# A nanobody meets a DUF1488 protein

Let's begin with an aspartate. It sits on a helix of our target, a DUF1488 domain-containing protein from Caballeronia, and places a negative charge right beside a nonpolar patch of alanine and leucine. A short strand and its flanking loops complete the site.

Here is the target: MTFCQIMTSKPEINANISADSASVSFIALSRNNAIQCIITRKALEQCFWVPAGASDARLLKALLDGYERISARAHRKFLAHPASSIRLDVIDFAS

And here is the starting nanobody, our binder: QVQLVESGGGSVQAGGSLRLSCAASGNTSRVFTMGWFRQGPGKEREGVASILTVDGSTYYTDSVKGRFTISQDNAKNTIYLQMNSLKPEDTAMYFCAGKEGVSVRDLSPSAFKYWGRGTQVTVSS

A model of the two together, with the target as the first chain:
Amino acid sequence: MTFCQIMTSKPEINANISADSASVSFIALSRNNAIQCIITRKALEQCFWVPAGASDARLLKALLDGYERISARAHRKFLAHPASSIRLDVIDFAS
Amino acid sequence: QVQLVESGGGSVQAGGSLRLSCAASGNTSRVFTMGWFRQGPGKEREGVASILTVDGSTYYTDSVKGRFTISQDNAKNTIYLQMNSLKPEDTAMYFCAGKEGVSVRDLSPSAFKYWGRGTQVTVSS
Repeated sequence: MTFCQIMTSKPEINANISADSASVSFIALSRNNAIQCIITRKALEQCFWVPAGASDARLLKALLDGYERISARAHRKFLAHPASSIRLDVIDFAS
Repeated sequence: QVQLVESGGGSVQAGGSLRLSCAASGNTSRVFTMGWFRQGPGKEREGVASILTVDGSTYYTDSVKGRFTISQDNAKNTIYLQMNSLKPEDTAMYFCAGKEGVSVRDLSPSAFKYWGRGTQVTVSS
């Protein structure tokens, strides 16, 4: 029996930048949950150290680097307010 | 609007090496995953290796692990496939491909949006 054999690794991230570059859609994965999410460019710029007006590649890198924190926030927001898609904006990361 | 051009194919004896190149041009600002595919005679096109351009993460199919290395030069919008210890079963048309998604492990041909014309690799015994 293998009570502690679920080894979490960094999940493969499924993300796409919107056509207007104002947001990034992604799947927030935890062990048995897949939550469709959107994070705004503004949230990445203001809360994840992305310079204003940065390239799409820089935006995507910030999502990938911050994925654990961003996914955790998405999961908490989903539990509080279940929806088919979770939108994360600046307020979701501001103190 | 993205063009992919492969080069470096040719004939080599088993045990030899080849290095393939794929230059990307056009509007590449959203090509976040690039990869190599191959198609042998009478076979379906299969994924070989992929790389995530933003952080260099790579993925390989089991049949090429330890023998092939995918790499990139982002300044030149180019990826490479170093193929070592080549075997006759590696004989195929090799294609460069790109997609806007970031999944290196998804080597389904249908997931890739941009394709080169291919370069032939022939490995003789």

Every structure and binding effect we discuss is a computational prediction, not a measurement. Numbering runs sequentially along each chain, without an antibody scheme.

That aspartate is target D56. At the start, binder R30 in CDR1 forms a salt bridge with it, while binder F32 and V54 lean against the helix. In CDR3, binder V102 lies between strand and helix, and binder S103 and R105 meet target E12. We compare each variant with the best design so far, which we call the reference.

## 1. V102->N

The predicted verdict on V102->N is reduced binding. The valine rests against target I13, N14, A15 and L60, whereas the variant cannot be placed with confidence. Asparagine is similar in size but polar, so we can infer that this partly greasy spot offers an amide too little in return for shedding water. We keep valine.

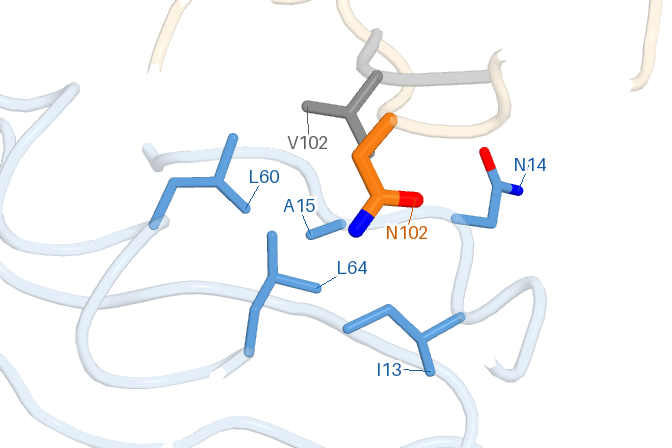
V102->N beside target I13, N14, A15, L60 and L64, with the old side chain gray, the new one orange and target residues blue. The close-ups each come from a single predicted structure, whose polar contacts are dashed; some don't hold up in repeat predictions, and the text doesn't count them.

## 2. E100->H and V104->Y

E100->H with V104->Y: predicted binding holds about steady against the reference. Both CDR3 positions are peripheral. The glutamate grazes target A15 and N16, and histidine makes no lasting contact. Tyrosine, like valine, only brushes target E12. Binder S103 loses its hydrogen bond to that glutamate, with little net consequence. Neither change is kept.

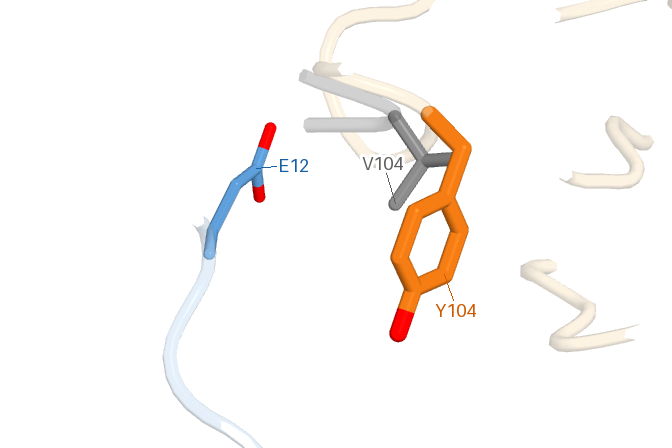
V104->Y next to target E12.

## 3. V102->D and V104->N

V102->D with V104->N is expected to weaken binding greatly. The first valine sits against the target's strand and L60, the second hardly reaches target E12, and without them no reliable complex emerges. Burying a charge at 102 is the likelier problem, though the pair doesn't separate the effects. The reference stands.

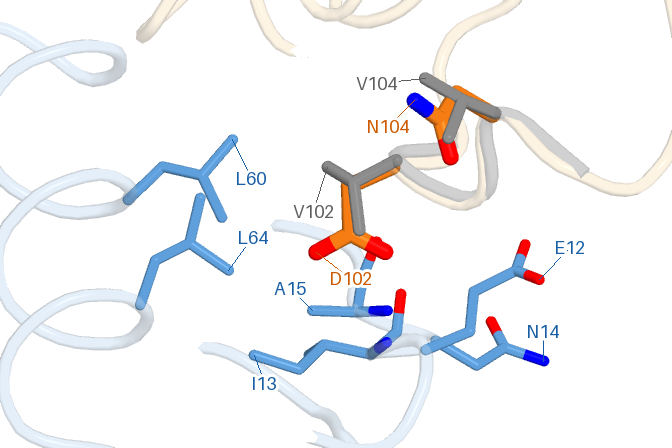
V102->D and V104->N, laid onto the earlier pose, with target E12, I13, N14, A15 and L60.

## 4. D55->T and E100->Q

For D55->T with E100->Q, the computed verdict is reduced binding. Binder D55, in CDR2, only skims target L64, and binder E100 skims target A15 and N16. Both lose their negative charge, and the variant's placement becomes uncertain. Such faint contacts don't explain the loss. Both acids stay.

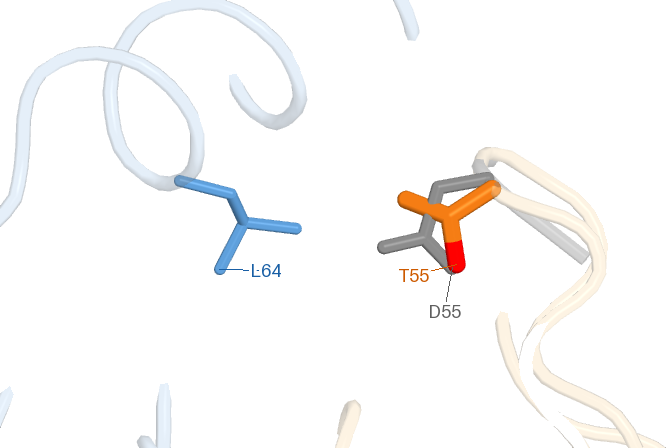
D55->T next to target L64.

## 5. F32->D

F32->D: modelled binding deteriorates sharply. This CDR1 ring lies across target I17, D56, A57 and L60. With aspartate we have no trustworthy pose, but the chemistry suggests a double cost: a broad nonpolar surface disappears, and a negative charge arrives near target D56. We keep the ring.

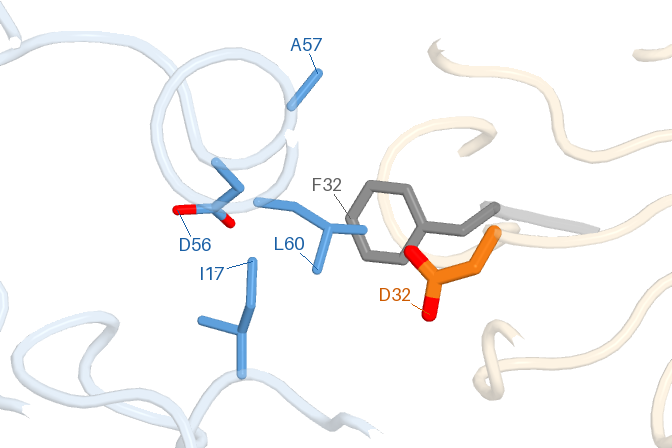
F32->D, laid onto the earlier pose, with target I17, D56, A57 and L60.

## 6. R30->K

R30->K is expected to weaken binding. Besides pairing with target D56, the arginine hydrogen-bonds to the backbone of target I17, S18 and A19. Lysine preserves the charge, yet the variant finds no convincing fit. Its single amine probably cannot replace the flat spread of donors on arginine's guanidinium group, so arginine remains.

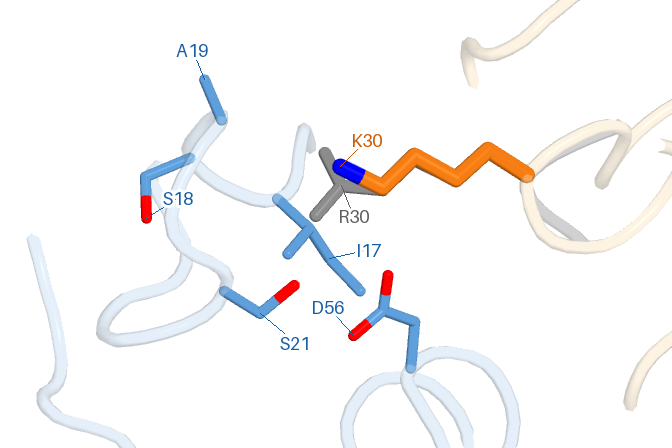
R30->K among target I17, S18, A19, S21 and D56.

## 7. R105->E

The prediction for R105->E is reduced binding. This CDR3 arginine lies against target E12, and after the charge reversal we can't say where the binder sits. Repulsion between the glutamates is a reasonable inference. The change is dropped.

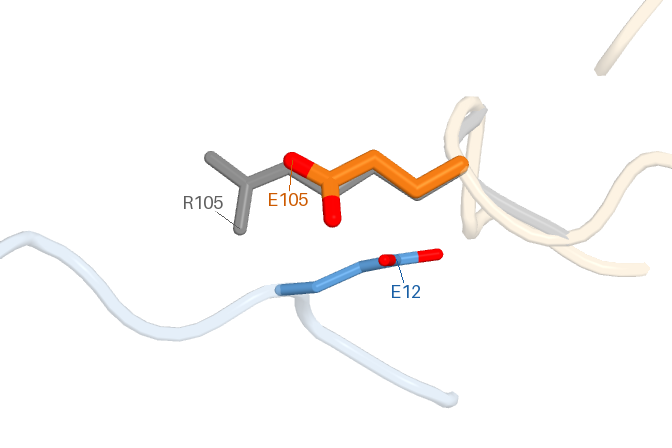
R105->E, laid onto the earlier pose, with target E12.

## 8. R30->Y

R30->Y: computed binding falls far below the reference, and no dependable arrangement emerges. Consider what tyrosine offers: a rigid ring and a hydroxyl. It has no positive charge for target D56 and presumably cannot reproduce arginine's bonds to the target backbone. We stay with arginine.

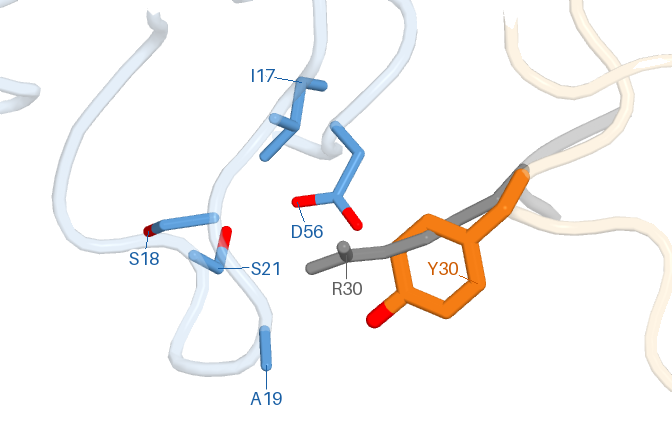
R30->Y, laid onto the earlier pose, with target I17, S18, A19 and D56.

## 9. R30->V

R30->V is expected to weaken binding severely. Arginine reaches both target D56 and the backbone from target I17 to A19. Valine is short, and its side chain donates no hydrogen bonds. The variant's geometry is unresolved, but hydrocarbon alone seems a poor substitute. The starting design is still our reference.

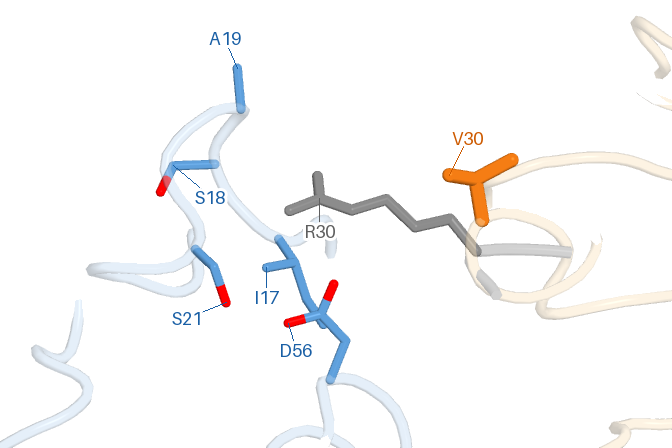
R30->V, laid onto the earlier pose, with target I17, S18, A19 and D56.

## 10. G101->T

The predicted verdict on G101->T is greatly improved binding. Glycine, in CDR3, scarcely meets target A15 and N16. Threonine settles against target N14 and N16 and hydrogen-bonds to the latter, while binder V102 gains a backbone-to-backbone bond with target N14.

Binder R30 gives up its contacts with target I17, but engaging the polar strand apparently outweighs that. This variant becomes the reference.

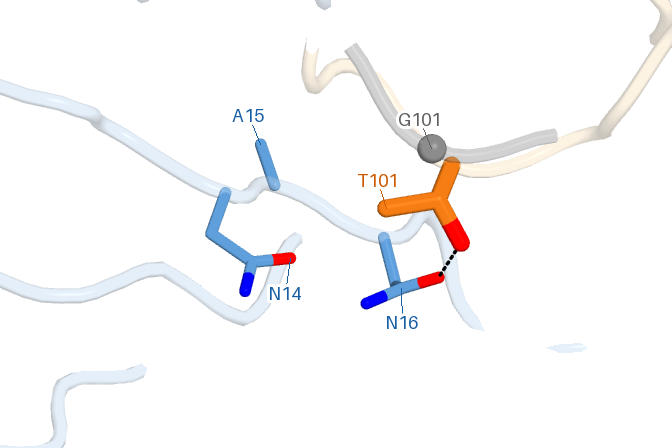
G101->T beside target N14, A15 and N16.

## 11. R30->Y

R30->Y, now alongside binder T101: predicted binding drops steeply. In this reference, arginine still bonds to the backbone of target S18 and A19 and pairs with target D56. The tyrosine variant has no well-defined pose, which suggests that the added CDR3 contacts cannot cover for that loss. Arginine stays.

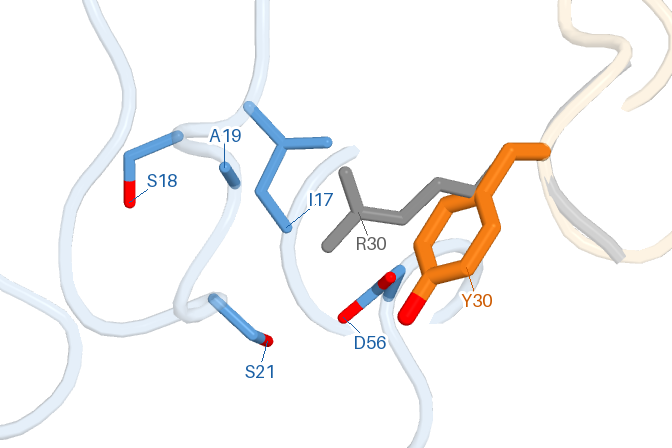
R30->Y, laid onto the earlier pose, with target S18, A19, S21 and D56.

## 12. F32->V

F32->V is expected to weaken binding greatly. The ring here covers target D56, A57 and L60, and with valine the complex is uncertain. Unlike the earlier aspartate, valine is nonpolar, so avoiding charge isn't enough. The helix probably calls for phenylalanine's reach and breadth, which we retain.

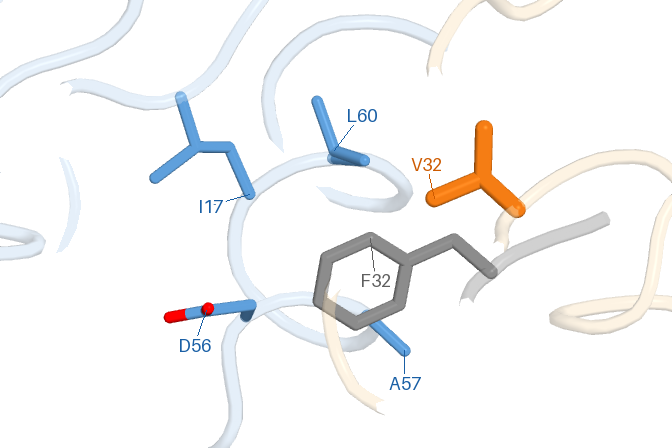
F32->V among target I17, D56, A57 and L60.

## 13. T101->N and S103->N

For T101->N with S103->N, the computed verdict is improved binding. Binder N101 still touches target N16, but trades threonine's hydrogen bond there for bonds to target N14 and the backbone of target A15. Binder N103 keeps serine's bond to target E12 and rests against target E12 and N14.

Elsewhere, binder S57 gains a hydrogen bond to target K10, and binder R105 bonds to that lysine's backbone. Binder V102 loses its backbone bond to target N14 and its contact with target L64. Amides, which both donate and accept hydrogen bonds, plausibly suit this polar stretch, though we can't credit either change alone. Both enter the reference.

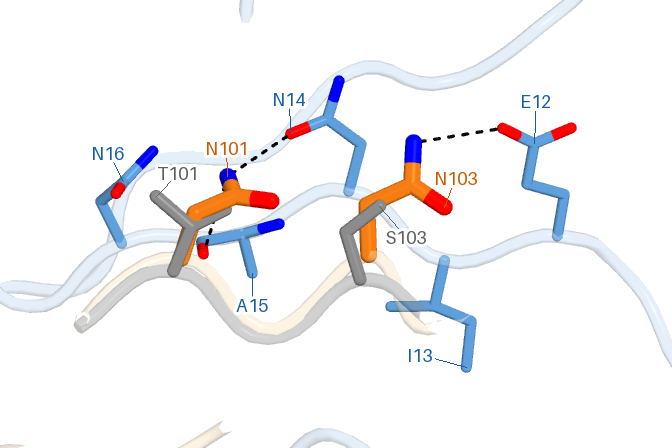
T101->N and S103->N along target E12, I13, N14, A15 and N16.

## 14. N101->W

N101->W: modelled binding deteriorates badly. Tryptophan lies over target N14, A15 and N16 but makes none of asparagine's hydrogen bonds. Binder N103 also lets go of target E12, and binder R105 loses its bond to the backbone of target K10. The bulky ring seems to disturb the loop's polar fit, so we keep asparagine.

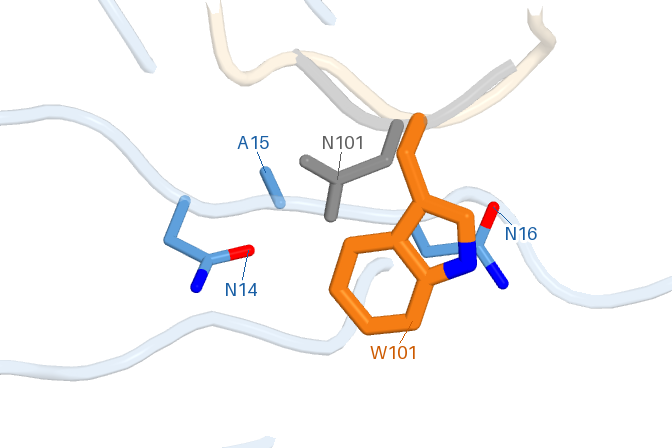
N101->W beside target N14, A15 and N16.

## 15. R105->N

R105->N is expected to leave binding about as it is. Asparagine stays against target E12, although the hydrogen bonds from binder positions 105 and 57 to target K10 disappear. Those bonds look dispensable. Recalling the glutamate variant, we might infer that this position tolerates losing its charge better than reversing it. The reference keeps arginine.

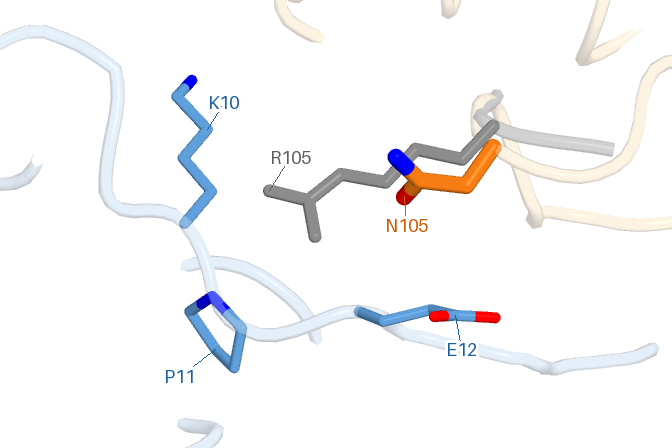
R105->N near target K10, P11 and E12.

## 16. N103->G and R105->P

The prediction for N103->G with R105->P is much reduced binding. Both positions lose their hydrogen bonds, leaving glycine faintly touching target E12 and N14, and proline target K10 and E12. Binder N101 loses its bond to the backbone of target A15, binder S57 its bond to target K10, and binder R30 its packing against target A19.

Binder F32 gains contact with target I17, and binder V102 a backbone bond with target N14, but these don't compensate. Flexible glycine and constrained proline may together reshape CDR3. Neither is kept.

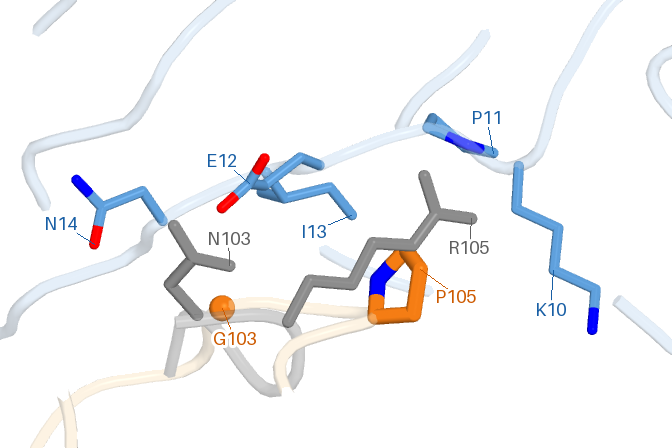
N103->G and R105->P along target K10, P11, E12, I13 and N14.

## 17. V102->A

V102->A: predicted binding improves over the reference. Alanine preserves valine's backbone bond with target A15 and its packing against target A15 and L60. The differences lie elsewhere. Binder R30 regains its bond to the backbone of target I17, binder F32 meets that same isoleucine, and binder V54 reaches target L60.

Meanwhile, binder S57 loses its bond to target K10, and binder N103 releases target E12. Perhaps the smaller side chain lets CDR1 and CDR2 sit more snugly. We carry alanine forward.

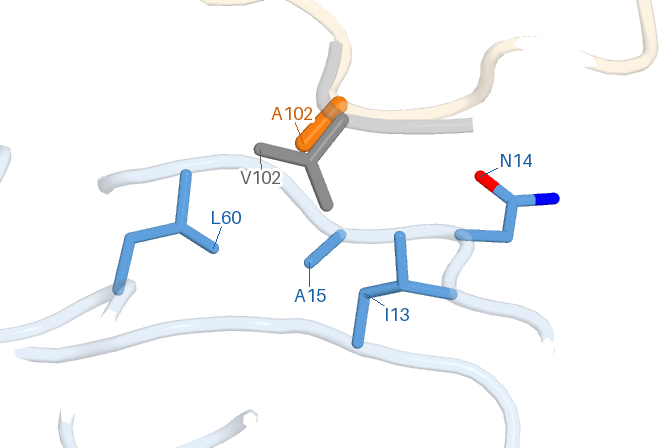
V102->A among target I13, N14, A15 and L60.

## 18. R30->K and A102->P

R30->K with A102->P is expected to weaken binding drastically, and the variant has no credible placement. Lysine was already unfavorable alone as a replacement for arginine's network around target D56. Proline lacks a backbone NH, which could break the bond alanine makes with target A15. We can't apportion the loss, and both changes are dropped.

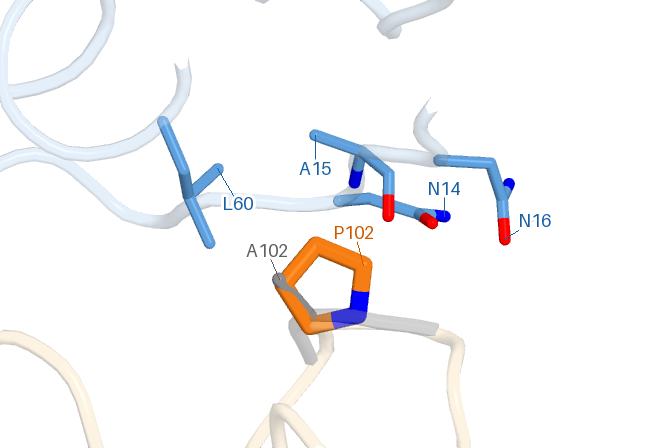
A102->P, laid onto the earlier pose, with target N14, A15, N16 and L60.

## 19. A102->D and R105->Q

The computed verdict on A102->D with R105->Q is greatly reduced binding. In the reference, alanine nestles against target A15 and L60, and arginine now forms a salt bridge with target E12. The new contacts can't be determined reliably. Since neutral asparagine was tolerated at 105 earlier, suspicion falls on the charge at 102, though losing the salt bridge may contribute. The reference stands.

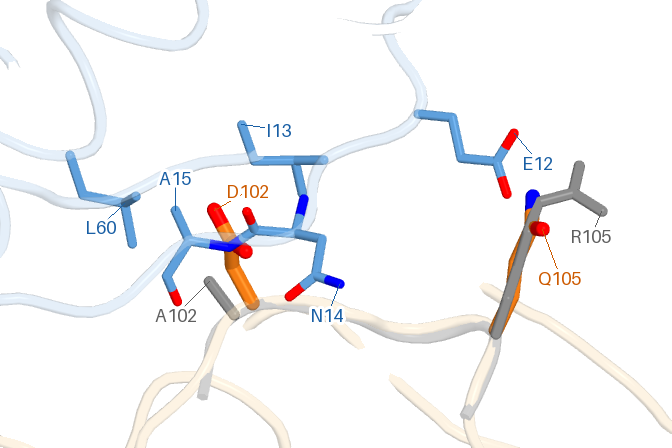
A102->D and R105->Q, laid onto the earlier pose, with target E12, I13, N14, A15 and L60.

## What this target asks of a binder

Our best design overall is: QVQLVESGGGSVQAGGSLRLSCAASGNTSRVFTMGWFRQGPGKEREGVASILTVDGSTYYTDSVKGRFTISQDNAKNTIYLQMNSLKPEDTAMYFCAGKENANVRDLSPSAFKYWGRGTQVTVSS

It carries G101->N, reached by way of threonine, together with V102->A and S103->N. Its interface is confidently modelled, and it is predicted to bind far better than the start.

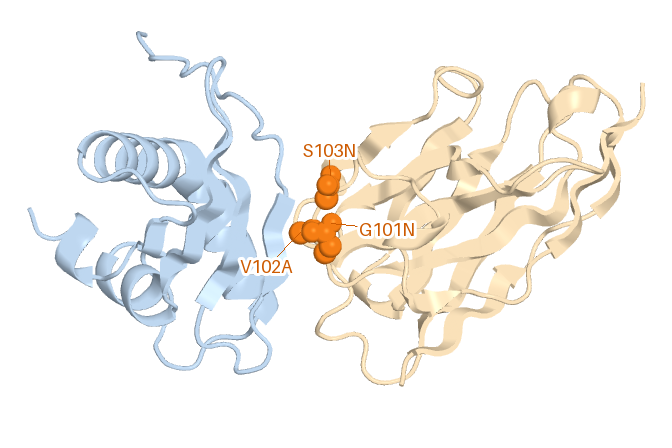
The whole final complex, with the target pale blue, the binder pale orange and side chains that differ from the start as orange spheres.

So what do the predictions favor? In CDR1, they favor arginine at 30, pairing with target D56 while bonding to the nearby backbone, and broad, nonpolar phenylalanine at 32, against the helix. Binder L52, V54 and D55 add contacts along that helix.

In CDR3, they favor a compact hydrogen-bonding side chain at 101, facing target N14 and N16, followed by a small nonpolar residue at 102 whose backbone can pair with target A15. Asparagine at 103 is supported only jointly with asparagine at 101. Beside target E12, position 105 accepts arginine or asparagine.

The predictions argue against lysine, tyrosine or valine at binder position 30, a small side chain at 32, a bulky ring at 101, polarity at 102 and a negative charge at 105. On the weaker evidence of paired changes, they also discourage aspartate at 102, glycine at 103 and proline in this stretch of CDR3.